Biochemist: How does a binder cover exposed hydrophobic side chains while satisfying the charged and polar groups among them? That is the problem at this mostly helical site on a DUF2170 domain-containing protein from Halomonas.

The target is: MNTQTRLEAVKYSVEQSELTWPSADITLDQDNDSLVFTLKDYGDLPVTLTHCEQEWLVMTEVAPTSAVENINAFNDALLRLGMTLPLVSVGIHTLGDEDYYVVYGQLFADCKLEAISAEVEACAQAALEIADLIG

The starting minibinder, of 71 residues, is: HATFKERVLGNLLIEAGKSDDLVYKRVAVRYIERKFGGSLEAIFRYAAEQAGGSEEEYRRKFEEIKAEVER

Co-folded model of the target and the binder:
Amino acid sequence: MNTQTRLEAVKYSVEQSELTWPSADITLDQDNDSLVFTLKDYGDLPVTLTHCEQEWLVMTEVAPTSAVENINAFNDALLRLGMTLPLVSVGIHTLGDEDYYVVYGQLFADCKLEAISAEVEACAQAALEIADLIG
Amino acid sequence: HATFKERVLGNLLIEAGKSDDLVYKRVAVRYIERKFGGSLEAIFRYAAEQAGGSEEEYRRKFEEIKAEVER
Repeated sequence: MNTQTRLEAVKYSVEQSELTWPSADITLDQDNDSLVFTLKDYGDLPVTLTHCEQEWLVMTEVAPTSAVENINAFNDALLRLGMTLPLVSVGIHTLGDEDYYVVYGQLFADCKLEAISAEVEACAQAALEIADLIG
Repeated sequence: HATFKERVLGNLLIEAGKSDDLVYKRVAVRYIERKFGGSLEAIFRYAAEQAGGSEEEYRRKFEEIKAEVER
């Protein structure tokens, strides 16, 4: 089963689900083998679902590290408080020529649809909390 | 007995109390006060058990840090 077929199946399943989902526009990004959830209640925050070998990776960008005056102090505090963020981890990911703080989580590829929904919302909530600490 | 989150945040407060860095202090106090949603007294008690002192000393330190970062 090709990755694109799996992503299309997930998109269809979310759209047909009787589960309560965060209000989102869902876009298939074929070039990056991902679905993008644009969350309306979170200021159009994009949350990306990507298929890896045996897992889904759910991730969202929080802010460039250049937004923080003292990265060493902020990183230490963030790594400590990050353990209290439900269902997610905090990381730094390079996009182009900048580093970004990201929040992310990984799920088994055969997880229930409810797990994907919970992870998307957990990433969005954590991203807003961390952004508030930066500002 | 302190919960996992109380232990994590107690350790964060201990480190904020040692730091001269306003970013560190601001992040720690802002997260503990605004985002944690649990018992501040439990955090202060755990910090005192871990690093010495009293719950009241940590409560005062927390308020001093808040005042410092608001300047």

Structural biologist: The structures are predictions, and each effect on binding comes from a computed interface score rather than an experiment. The binder faces the site with its first two helices and the loop between them. Every round mutates the working design, meaning the best binder so far.

Biochemist: What do F4I, L9F and L12V do in helix 1?

Structural biologist: They are predicted to weaken binding greatly. Originally, F4 lies against target M83, L9 against T84, and L12 against A77 and R80. The mutant has no reliable placement. All three side chains stay hydrophobic, so shape may matter, though none can be blamed alone.

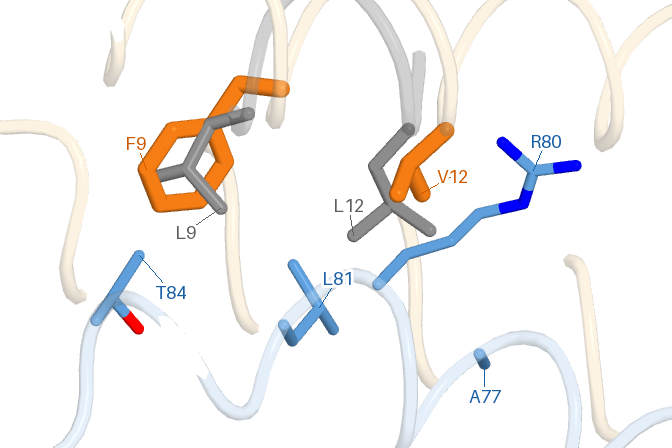
Binder L12V and L9F, with old side chains gray, new ones orange, and target A77, R80, L81 and T84 blue. Only one of the repeated predictions is pictured each time, with dashes for its possible hydrogen bonds; only those that persist from model to model count as bonds in the text.

Biochemist: And D21E with E63L?

Structural biologist: That is a predicted gain, and both enter the working design. In the loop, E21 hydrogen-bonds to target N70 and rests on A73, just as the shorter aspartate does. Position 63, in helix 3, has no lasting target contact either way, so the contacts leave the gain unexplained.

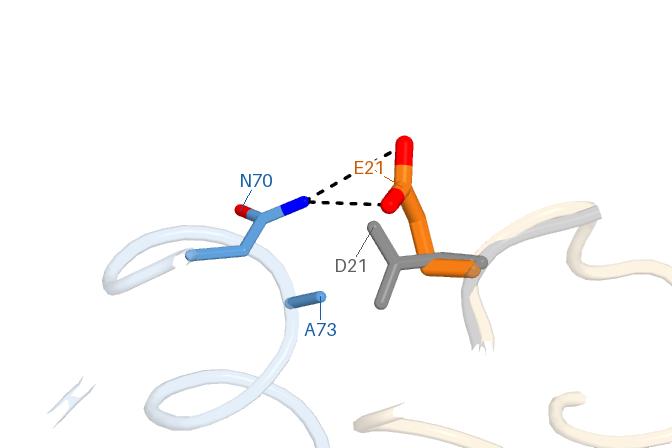
Binder D21E beside target N70 and A73.

Biochemist: How about F4Y, L12A and V23A?

Structural biologist: The result is far inferior by the score, with no dependable docking. Alanine shortens the side chains covering target A77 and R80, from position 12, and N70 and F74, from position 23. Tyrosine adds a hydroxyl to the ring that meets target M83. Lost packing is a plausible cause.

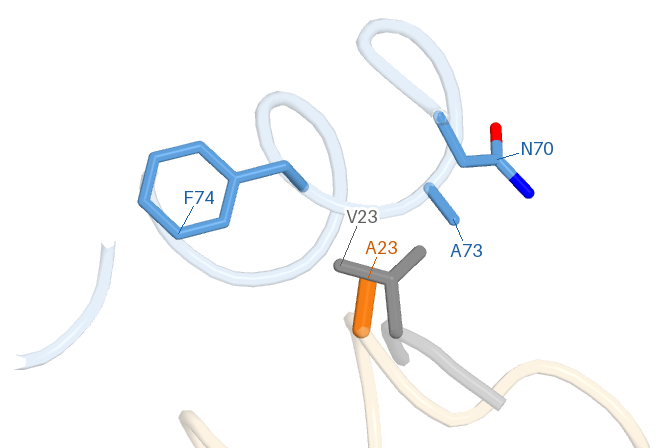
Binder V23A with target N70, A73 and F74.

Biochemist: What comes of L12I and E21L?

Structural biologist: A large predicted loss, and the model cannot settle on a complex. Isoleucine moves the branch toward the backbone in the residue facing target A77 and R80, while leucine cannot supply E21's side-chain hydrogen bond to target N70. Either could matter.

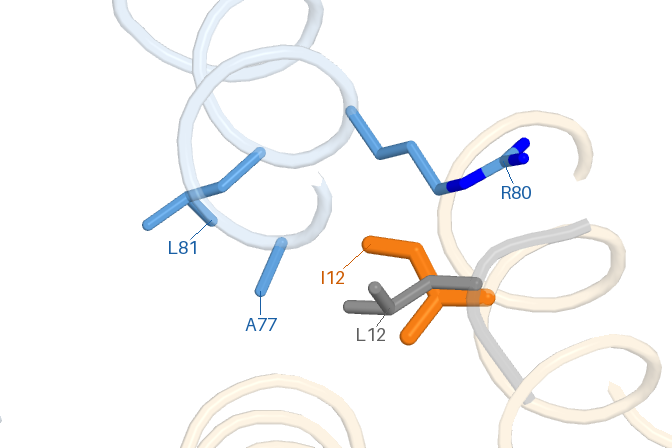
Binder L12I with target A77, R80 and L81.

Biochemist: And E21H together with K35P?

Structural biologist: This design is much less likely to bind, by the model, and its position is uncertain. Histidine replaces the glutamate that bonds to target N70. K35 only brushes target E129 in the working design, but proline lacks a backbone NH and may disturb helix 2.

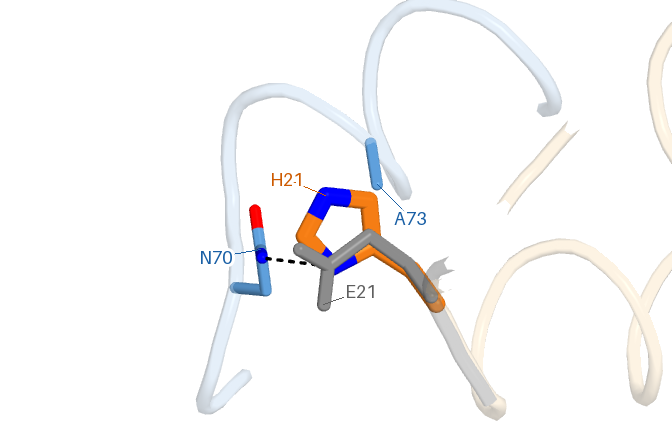
Binder E21H near target N70 and A73.

Biochemist: What about K5L, V23I and Y24R?

Structural biologist: They are predicted to be very harmful, leaving no trustworthy arrangement. Beforehand, K5 meets target T84 and V23 meets F74. Y24 spreads over target A73, D76 and A77 and hydrogen-bonds to D76 and R80. Swapping that ring for a positive charge near R80 could be costly, though it is not tested alone.

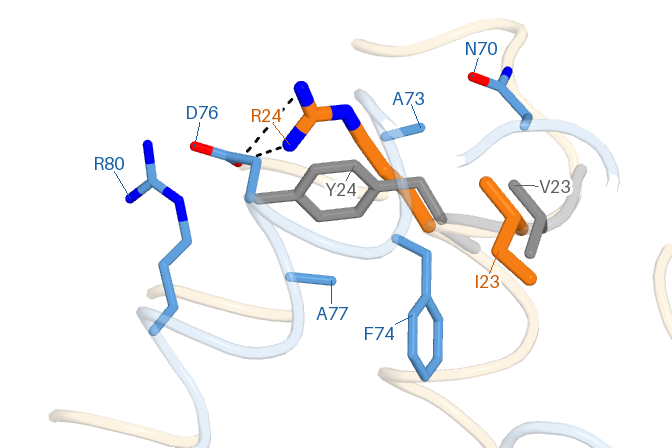
Binder Y24R and V23I with target N70, A73, F74, D76, A77 and R80.

Biochemist: How does the round with E15V and E41P go?

Structural biologist: It is superior by the score, and both are carried forward. E15 leans on target R80, whereas V15 only grazes it, and position 41 has no stable target contact before or after. Elsewhere, binder K5 gains a hydrogen bond to the backbone of target T84, and binder F36 settles against that threonine. The benefit may therefore be indirect.

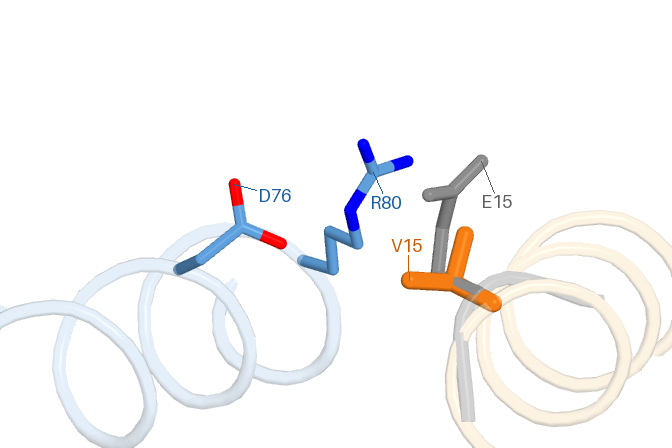
Binder E15V near target D76 and R80.

Biochemist: What do H1G and V23T give?

Structural biologist: A predicted loss, so neither is kept. In the working design V23 touches only target F74, while T23 also reaches N70 and A73. Position 1 stays out of the interface, but binder F36 loses target T84. More contact at one position need not improve the whole.

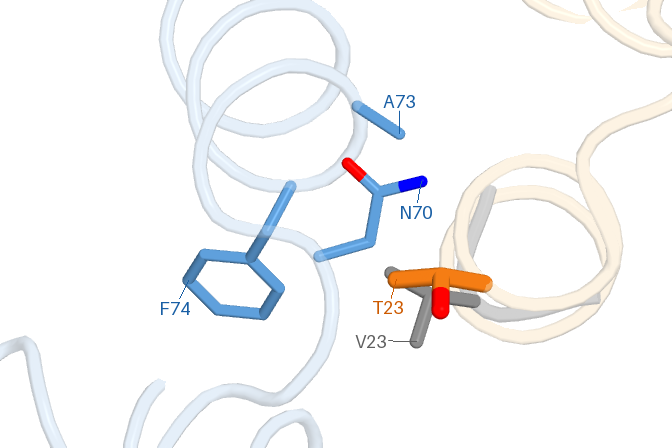
Binder V23T with target N70, A73 and F74.

Biochemist: And V8I with Y24F?

Structural biologist: They are predicted to be harmless but no real help, so the working design stands. I8 covers target M83 and T84, as valine does. F24 lies on target D76, A77 and R80, giving up A73 and the tyrosine's hydrogen bonds. Binder V15 and V23 gain packing, while the K5 bond and F36 contact to target T84 go, as does L12's contact with A77. The hydroxyl seems dispensable in this combination.

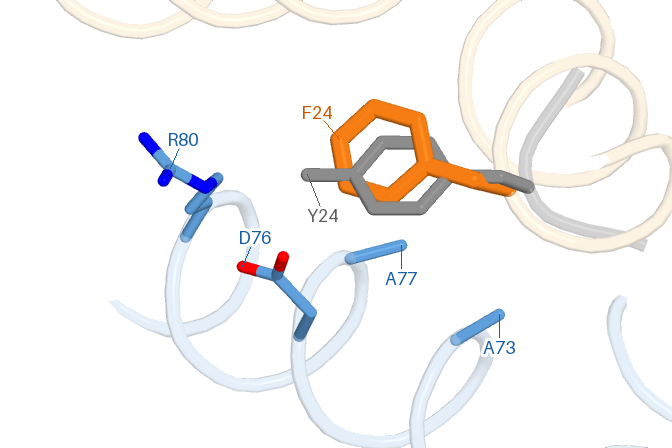
Binder Y24F with target A73, D76, A77 and R80.

Biochemist: What happens with N11I, V23T and I65M?

Structural biologist: Together they are predicted to strengthen binding, and all join the working design. T23 again adds target N70 and A73 to F74, and a small polar side chain may suit that mixed patch. I11 newly skims target R80, and position 65 makes no persistent contact. Since V23T also appears in a losing pair, its companions seem to matter.

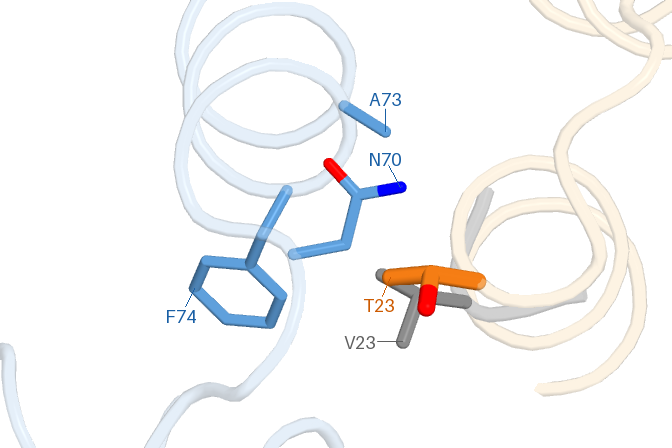
Binder V23T beside target N70, A73 and F74.

Biochemist: How do L12E, V15Q and Y31I fare?

Structural biologist: They are far inferior by the score, with no credible bound structure. L12E puts a charge where leucine covers target A77 and R80, and V15Q alters a marginal contact with D76 and R80. Y31I removes a ring that lies on target L81 and L133, along with its hydrogen bond to T84. Losing hydrophobic cover probably contributes.

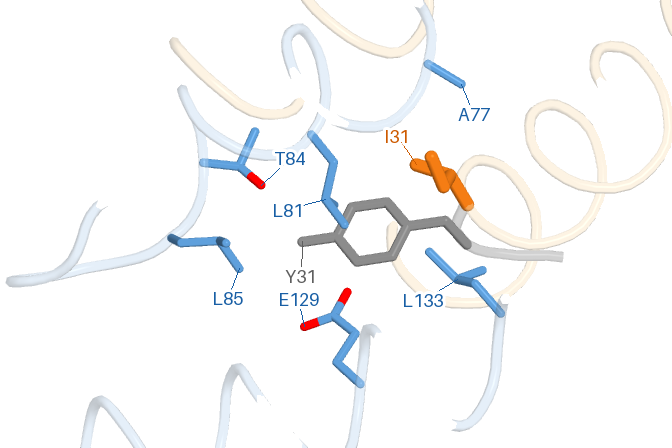
Binder Y31I with target A77, L81, T84, L85, E129 and L133.

Biochemist: What about L9M, K35Y and F36M?

Structural biologist: Binding is predicted to weaken. K35 now forms a salt bridge with target E129, and tyrosine keeps the contact without the charge pairing. Position 9 shifts from target T84 to L81, M36 lets go of T84, and binder K5 loses its bond there. The cost could come from either area.

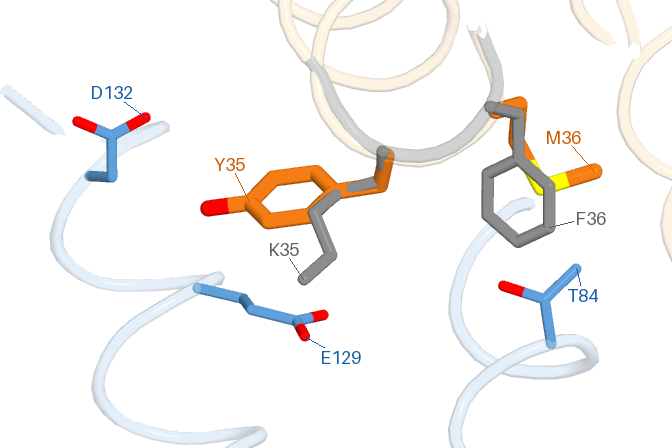
Binder K35Y and F36M with target T84, E129 and D132.

Biochemist: And T23Y plus R34K?

Structural biologist: By the model, that binder is far less likely to bind, and it cannot be placed with confidence. Tyrosine may be too bulky for threonine's spot against target N70, A73 and F74. Lysine keeps R34's charge, but might not reproduce its salt bridge to target D132.

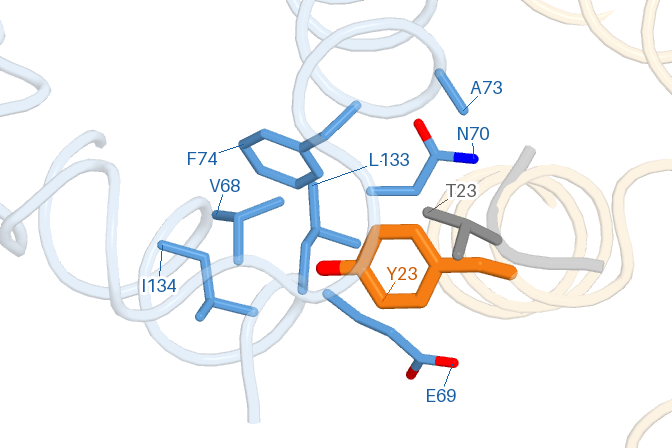
Binder T23Y with target residues including N70, A73 and F74.

Biochemist: What is the effect of K5A and L12W?

Structural biologist: They are predicted to be harmful. A5 still touches target T84 but loses the hydrogen bond to its backbone. W12 keeps target A77 and R80 and adds L81, yet binder Y24 loses its contact with A73 and its bond to D76. The large indole may be crowding that tyrosine.

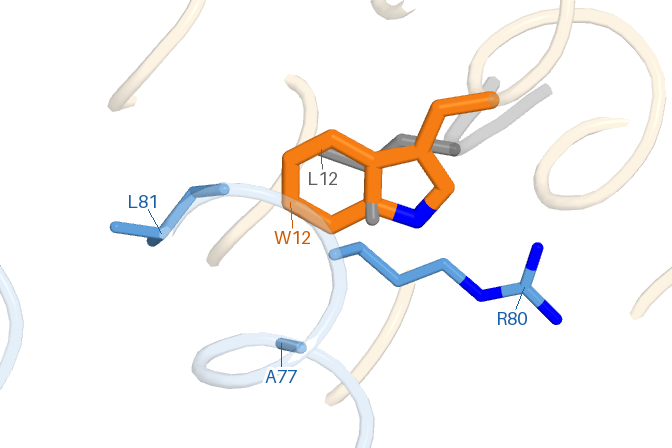
Binder L12W with target A77, R80 and L81.

Biochemist: How about I14V and Y24I?

Structural biologist: The predicted loss is large. Position 14 has no regular target contact in either form. I24 retains only target A77, dropping A73, D76 and R80, and binder K5 loses its bond to target T84. Set beside the round with Y24F, this suggests that the broad aromatic ring matters more than the hydroxyl.

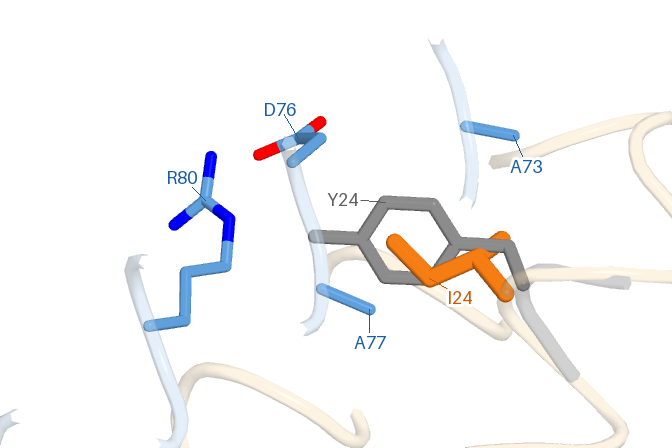
Binder Y24I with target A73, D76, A77 and R80.

Biochemist: And R26K with K35P?

Structural biologist: They are predicted to weaken binding sharply. Neither residue at 26 holds on to the target, while P35 abandons the packing and salt bridge with target E129. Binder R34 picks up a bridge to E129, but K5's bond and L9's contact with target T84 disappear. Proline may again be distorting helix 2.

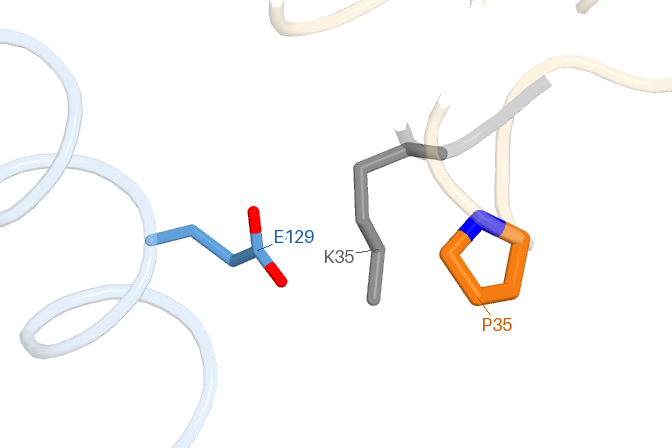
Binder K35P with target E129.

Biochemist: Which design comes out best overall?

Structural biologist: The one carrying N11I, E15V, D21E, V23T, E41P, E63L and I65M. It is far superior to the start by the score, and its interface is predicted with confidence.

Its sequence is: HATFKERVLGILLIVAGKSDELTYKRVAVRYIERKFGGSLPAIFRYAAEQAGGSEEEYRRKFLEMKAEVER

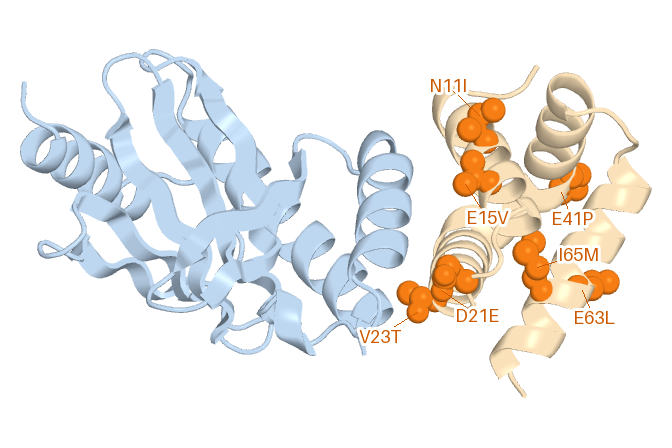
The whole final complex, with the target pale blue, the binder pale orange, and side chains that differ from the start as orange spheres.

Biochemist: So what does this target want from a binder?

Structural biologist: The mutations come in groups, so preferences at single positions are inferences. The predictions favor a hydrophobic center, with binder L12 on target A77 and R80, V27 on F74 and A77, Y31 on L81 and L133, and an aromatic ring at 24 over D76 and A77. Around target M83 and T84, they favor nonpolar F4, V8, L9 and F36, with K5 bonding to the backbone.

At the edges, they favor glutamate at binder position 21 for target N70, and a compact threonine or valine at 23. Positive side chains suit the acidic patch, where binder R30 and R34 pair with target D132, and K35 with E129. They argue against proline at 35, removing the rings at 24 or 31, replacing leucine at 12, adding bulk at 23, or giving up the carboxylate at 21.